# Side-chain choices in a minibinder against a Bacillota C_GCAxxG_C_C family protein

The site on this C_GCAxxG_C_C family protein from Bacillota posed a problem of mixed chemistry. Lysines lay among tyrosines and small nonpolar residues, and each lysine offered both a charged tip and a hydrocarbon stem. A 79-residue minibinder had to meet this surface with a suitable arrangement of charge and nonpolar bulk.

Target sequence: MTLSELAVQEYTNGFNCSESIIRASNDYYDLNLHEEDMKMMAGFGSGMYTGLTCGALSASIAALSKKIIETKAHDQLDEIRPLSQKVVASFNKKLGHTQCAQIKPKHYTKEHKCKETVRLAAQSLEEVLSQEL

Starting binder: GFEALDALIADGEPLSLGTIYGTAERVVTNMARSGELTEATLDELKRKFRIIMKKNEYEEEDTETLAAAIQLEGQRLMQ

Structure prediction before any mutation:
Amino acid sequence: MTLSELAVQEYTNGFNCSESIIRASNDYYDLNLHEEDMKMMAGFGSGMYTGLTCGALSASIAALSKKIIETKAHDQLDEIRPLSQKVVASFNKKLGHTQCAQIKPKHYTKEHKCKETVRLAAQSLEEVLSQEL
Amino acid sequence: GFEALDALIADGEPLSLGTIYGTAERVVTNMARSGELTEATLDELKRKFRIIMKKNEYEEEDTETLAAAIQLEGQRLMQ
């Protein structure tokens, strides 16, 4: 299954957009996160439930960090900085915005909620990592 | 004021989430510009938008997320 298919599956199982991305990424990239670890993404849903940064984007950066960083960001700035920037740029290109309150007007439906946003966020993460790693 | 918003509630036409969010942004901004934005009027805005979300059959999670977004932006504009 693609990362997008895994993330949409998690979302359909009742996880929020942030939880869906981190859970799919954990499986797809073999991140070795325990269930307890992934709970920290719960509060990032719906842009931290205030319409701020999309939770799927936040979780994409979290997954990237877990995959790349061995000890701390400042030891790997020449890797994590450009990769993070590329993930955000790809996301912004696909969704048109990075903030939940600006994405929902275009991509949210009553039937599917943020499923399309989750699909596109996972595509952005997968594309960037497959091209750059 | 609330006059246009009260008319929107009374109209009962189905509204997209985009229209609801756009209306909220416009109303909060206009009230801030006219000096009408206070803690009391911000609370009333949240109440009215909760009614709009409920009439359009959005779930509590979506309704309260919008209310929180209105609160955050309203407080920012009041300083």

All structures and effects on binding described here came from computation, not experiment. Each candidate was built on the baseline, the best design up to that point, and compared with it.

The starting binder rested L17 and Y21 of helix 2 against the target helix bearing A101, K104 and P105. Its N56, Y58 and E59 met the target loop bearing Y108, K110 and K113. Helix 4 ran from D62, beside target K104 and Y108, along a second target loop containing Y49, T50 and L52.

## 1. G18F/N56Y/T65V

The binder was modified through G18F/N56Y/T65V, and its predicted affinity fell. In helix 2, F18 leaned on target P105, which glycine had only grazed. Y56 kept the backbone hydrogen bond to target K110, and V65 in helix 4 touched target S46 as well as Y49. Binder L72 gained target T50, but L17 lost target K104. The added nonpolar contact brought no net benefit, and no single mutation could be blamed.

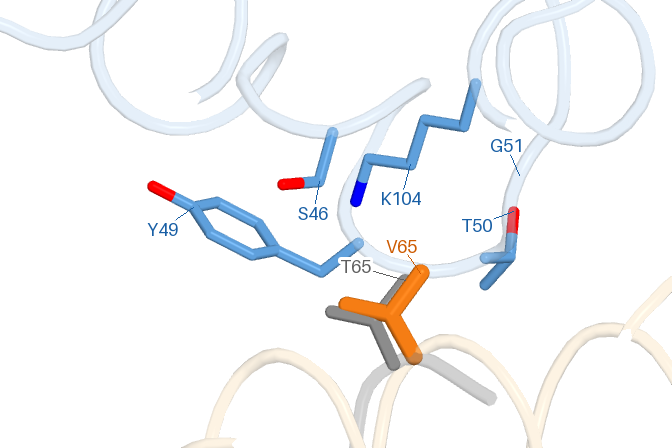
T65V near target S46, Y49, T50, G51 and K104, with the old side chain gray, the new one orange and target residues blue. Dashes in these pictures mark polar contacts in a single prediction; the text counts only contacts that most of the models share.

## 2. A68K/A69V/L72V

Swapped into the baseline, A68K/A69V/L72V severely impaired predicted binding. In the original helix 4, A68 had sat against target T50, A69 had brushed it, and L72 had covered target L52. The candidate could not be placed reliably on the target, leaving no new contacts to interpret.

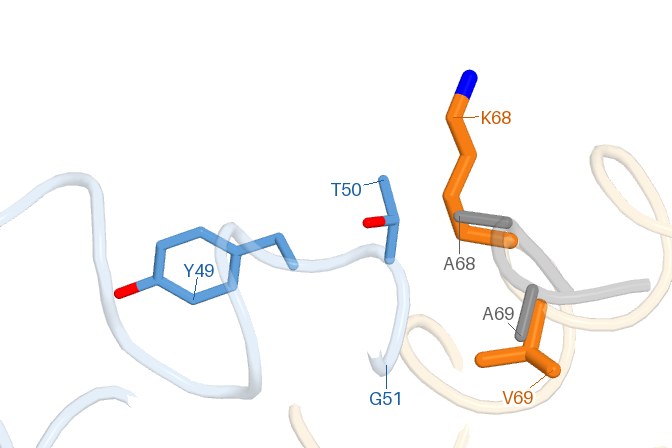
A68K and A69V with target Y49, T50 and G51.

## 3. A68K

Carrying A68K alone, the binder was predicted to attach far less firmly. Again no dependable pose emerged, so this mutation was enough to reproduce the previous loss. Alanine's methyl group had fitted against target T50, and a long, charged lysine probably could not be accommodated there.

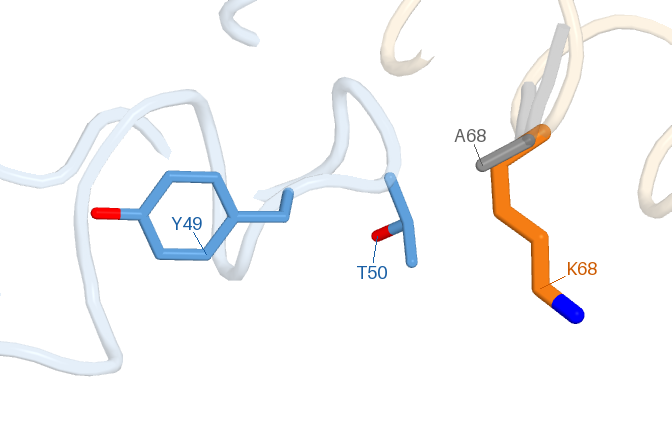
A68K beside target Y49 and T50.

## 4. L72F

With L72F, the binder's computed affinity dropped. Leucine in helix 4 had rested on target L52, whereas phenylalanine lay against T50 instead. Both side chains are hydrophobic, so shape was the likely difference, with branched leucine suiting L52 better than a flat ring did.

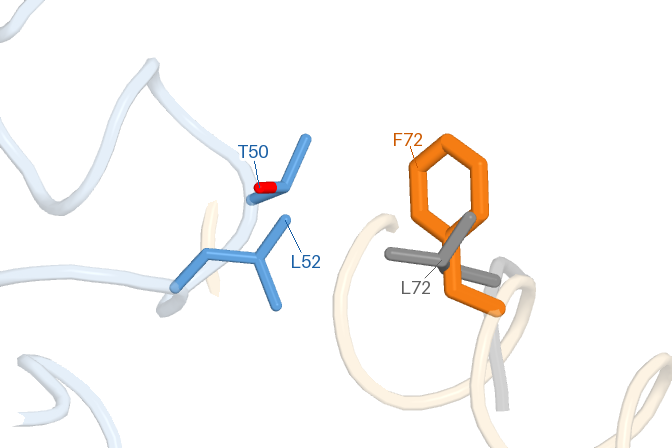
L72F with target T50 and L52.

## 5. P14E/G18E/T19V

Introducing P14E/G18E/T19V boosted predicted binding. Loop residue P14 had made no lasting contact, but E14 formed a salt bridge with target K110. In helix 2, E18 settled against target P105, while position 19 stayed clear of the target before and after. Extra negative charge plausibly suited this lysine-rich surface, although the individual contributions were not separated. All three mutations entered the baseline.

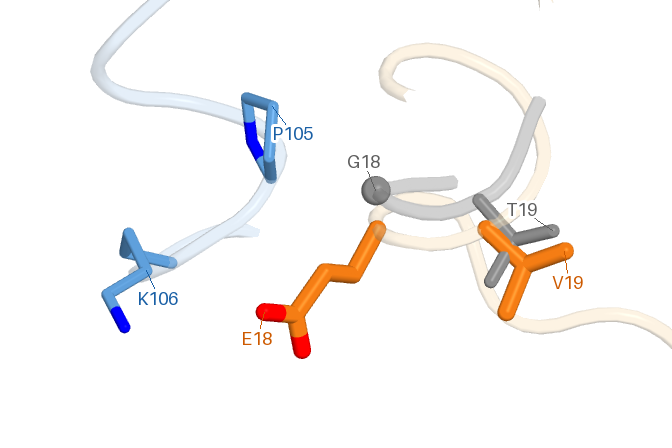
G18E and T19V, shown with target P105 and K106.

## 6. Y21W/N56Q/Y58T

Bearing Y21W/N56Q/Y58T, the binder was expected to hold the target much more weakly. The larger W21 kept target A101 and P105 and also reached K104, and Q56 preserved the backbone hydrogen bond to target K110. In the binder loop, however, T58 lost the tyrosine's contact with K110, and the E14 salt bridge disappeared. Removing the ring from that lysine may have been costly, but the tryptophan could also have contributed.

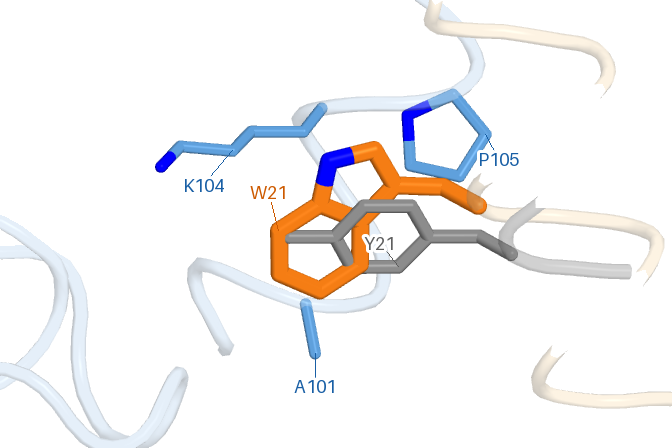
Y21W against target A101, K104 and P105.

## 7. D62V

When the binder was altered through D62V, its predicted affinity rose. Aspartate in helix 4 had formed a salt bridge with target K104 and a hydrogen bond to Y108. Valine gave up both and made nonpolar contact with the same residues. Elsewhere, binder L17 gained target P105, L66 gained A101, and E25 formed a hydrogen bond to Q102.

Burying a carboxylate costs hydration that its polar partners do not always repay. A compact hydrophobe against the lysine stem and tyrosine ring probably avoided that cost and let both helices seat better. D62V was carried forward.

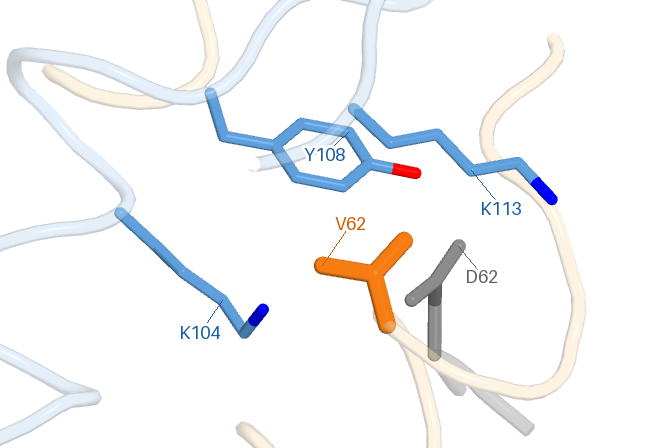
D62V among target K104, Y108 and K113.

## 8. E59Q

Placed in the new baseline, E59Q sharply reduced predicted binding. Loop residue E59 had paired with target K113, and the glutamine variant had no reliable bound arrangement. Glutamine retains nearly the same shape without the charge, which suggested that the charge mattered here.

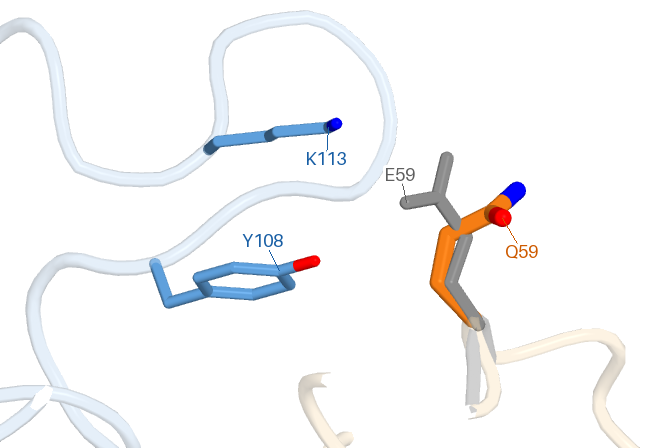
E59Q with target Y108 and K113, the variant overlaid on the earlier design's pose.

## 9. E25N/N56W/Y58E

Carrying E25N/N56W/Y58E, the binder was modelled as attaching less firmly. The shorter N25 in helix 2 lost the hydrogen bond to target Q102, while W56 kept the backbone bond to K110. E58 still touched target K110 but no longer Y108.

Binder E59 gained a hydrogen bond to target Y108 and closer contact with K113, and E61 bonded to S46. Against this, the E14 salt bridge vanished, L17 left target Y108, and V62 left K104. The new polar contacts apparently did not make up for the loosened nonpolar cluster.

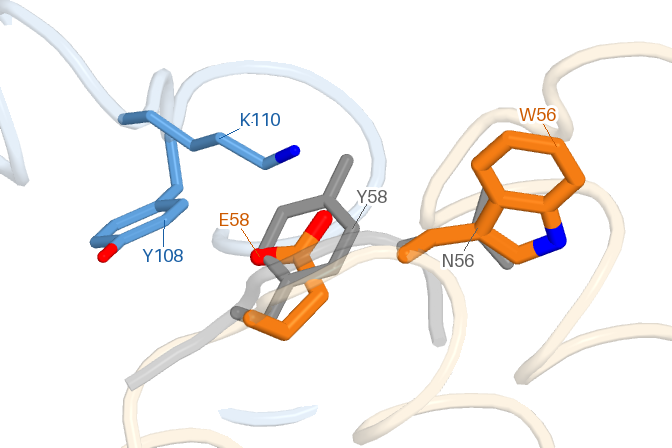
Y58E and N56W near target Y108 and K110.

## 10. L17M

After L17M, computed affinity held about steady. Methionine in helix 2 touched target K104, P105 and Y108 just as leucine had, suggesting that either flexible, medium-sized hydrophobe could fill this space. The baseline kept leucine.

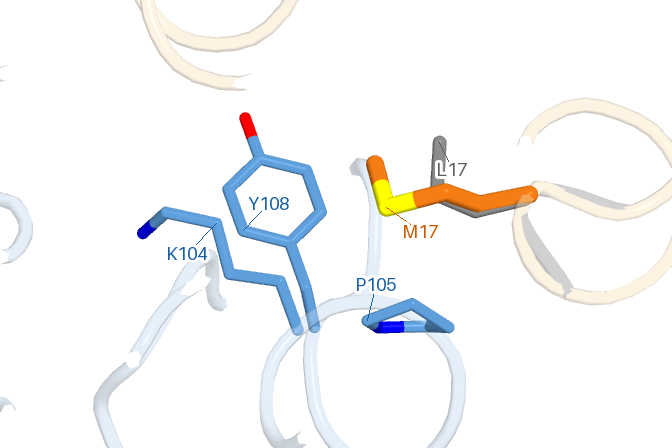
L17M against target K104, P105 and Y108.

## 11. A40S/V62D/E73K

Substituted into the baseline, A40S/V62D/E73K weakened predicted binding. Positions 40 in helix 3 and 73 in helix 4 had no sustained target contact in either form. D62 recovered its salt bridge to target K104 and hydrogen bond to Y108, and binder E61 bonded to target S46. The contacts that had arrived with valine, at binder L17, E25 and L66, were lost. This mirrored candidate 7 and made V62D the likeliest cause.

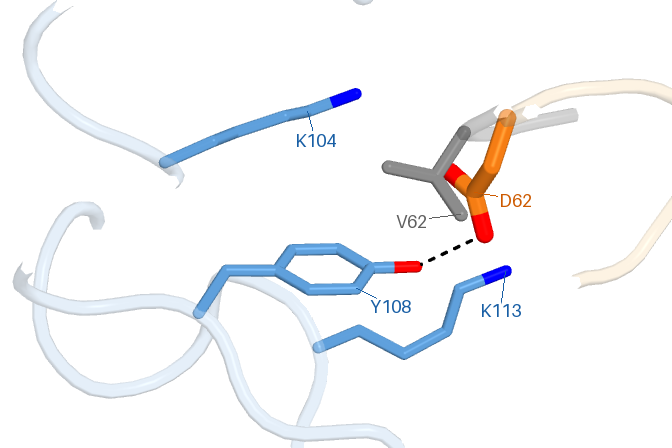
V62D with target K104, Y108 and K113.

## 12. V62F

With V62F, the binder was predicted to grip far less firmly. Phenylalanine still contacted target K104 and Y108, and binder T65 gained T50. However, binder E18 came away from target P105, E25 from Q102, and L66 from A101. The ring probably propped the surfaces apart, implying that position 62 needed small size as well as nonpolar character.

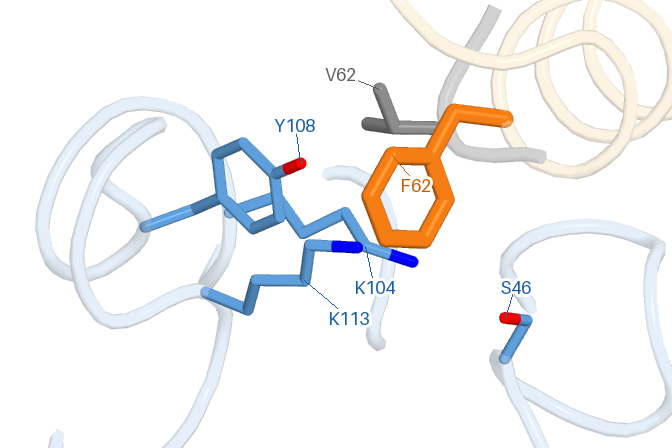
V62F among target S46, K104, Y108 and K113.

## 13. Y58E/E59Q/E61D

The binder was changed through Y58E/E59Q/E61D, and its expected affinity declined. E58 only skimmed target Y108 and K110, and Q59 lost the salt bridge to K113. Position 61 remained marginal to target S46 and Y49. As in candidate 9, which shared Y58E, binder L17 lost target Y108 and V62 lost K104, hinting that the tyrosine supported its neighbors. The contacts did not explain why this combination fared less badly than E59Q alone.

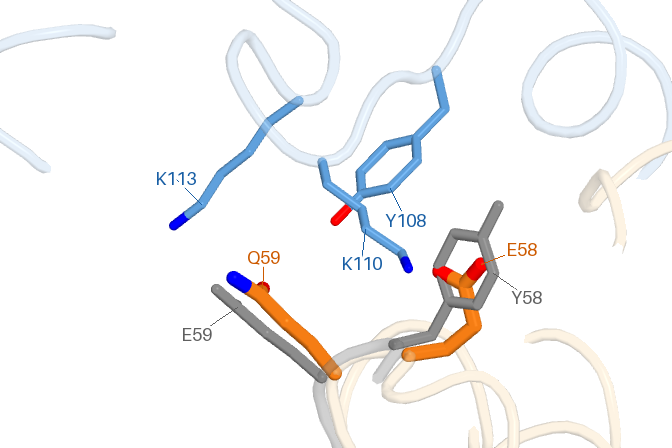
Y58E and E59Q near target Y108, K110 and K113.

## 14. N56Q

Made on its own, N56Q left predicted binding essentially unaltered. The backbone hydrogen bond from this helix 3 position to target K110 persisted, as it had with tyrosine and tryptophan. The binder's E14 salt bridge was lost without evident cost, so that pairing appeared dispensable. The result also pointed toward Y21W or Y58T as the source of candidate 6's loss. Asparagine was retained.

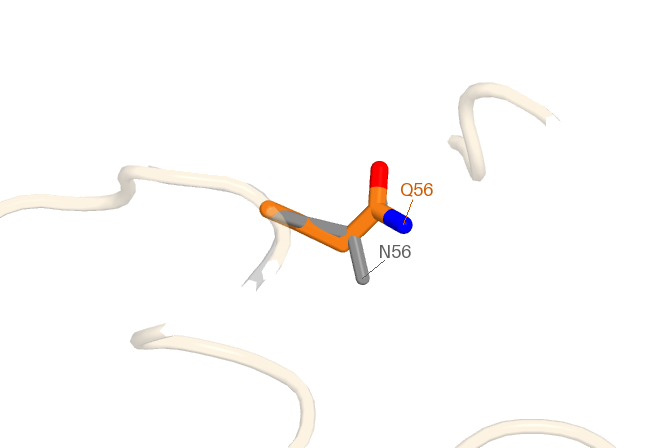
N56Q, with no target residue near enough to be drawn.

## 15. E14R

Carrying E14R, the binder was expected to attach much less firmly. Glutamate in this loop had paired with target K110, and the arginine variant yielded no trustworthy pose. Repulsion from the lysine was plausible, as was a poor fit for the larger side chain.

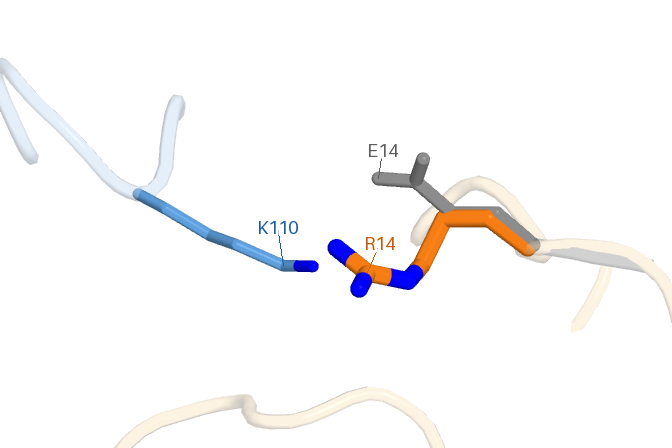
E14R beside target K110, the variant superimposed on the earlier design's pose.

## 16. E59D/V62D/E73R

Modified through E59D/V62D/E73R, the binder lost predicted affinity. D59 kept the salt bridge to target K113, and R73 stayed off the interface. D62 paired with target K104 and K113 and hydrogen-bonded to Y108, while binder E61 bonded to target S46. Yet binder L17 lost target P105, E25 lost Q102, and E18 lost a salt bridge to K106 present in the baseline. Aspartate at 62 again accompanied a poorer seating of helix 2, though the other mutations may have shared the blame.

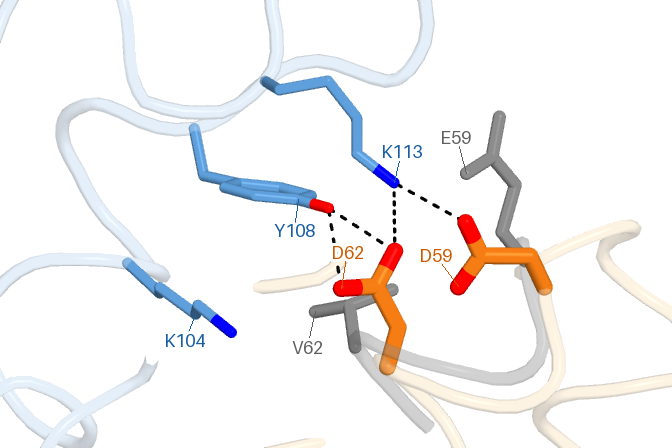
V62D and E59D with target K104, Y108 and K113.

## 17. E14Y

Swapped into the baseline, E14Y greatly impaired predicted binding. It removed the glutamate that had paired with target K110, and no convincing complex was obtained. The missing salt bridge seemed an insufficient reason, since candidate 14 had managed without it and the starting proline never formed it. Bulk, shared by tyrosine and arginine, was a possible cause that no contacts could confirm.

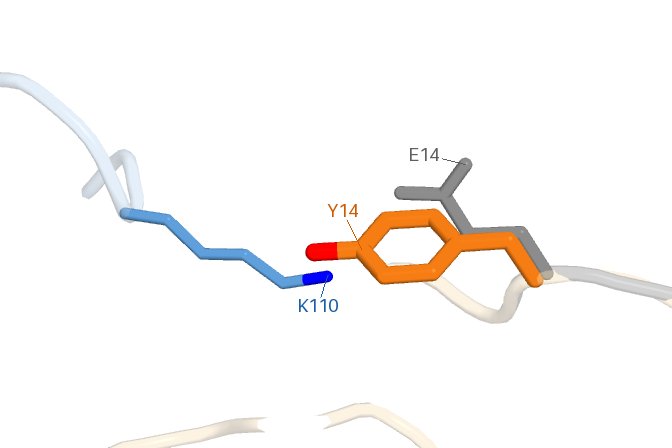
E14Y beside target K110, the variant laid over the earlier design's pose.

## What the predictions favored at this site

The best design was candidate 7, which combined P14E/G18E/T19V with D62V. It had a confidently modelled interface and far stronger predicted binding than the starting binder.

Final binder: GFEALDALIADGEELSLEVIYGTAERVVTNMARSGELTEATLDELKRKFRIIMKKNEYEEEVTETLAAAIQLEGQRLMQ

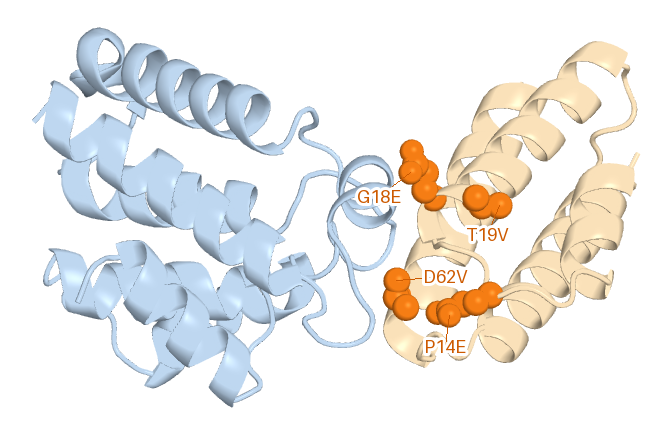
The final complex, with the target pale blue, the binder pale orange and side chains that differ from the start as orange spheres.

The predictions favored a closely fitted nonpolar center over target A101, K104, P105 and Y108. On the binder, this meant compact valine at 62 and leucine or methionine at 17, flanked by Y21, Y58 and L66. Along the target's other loop, they favored small alanine at 68 against T50 and leucine at 72 against L52.

Acidic residues suited the surrounding positions. Binder E59 facing target K113 had the most direct support. E14 near K110 and E18 near K106 were favored only as part of a group, and E25 near Q102 was never varied alone. Binder position 56 bonded through its backbone and accepted either asparagine or glutamine.

The changes to avoid were aspartate or phenylalanine at 62, lysine at 68, phenylalanine at 72, arginine or tyrosine at 14, and loss of charge at 59. Every candidate that replaced Y58 also fared worse, though always alongside other mutations. Overall, the predictions favored pairing with the charged tips of the outer lysines while covering the stem of target K104 with modestly sized hydrophobes.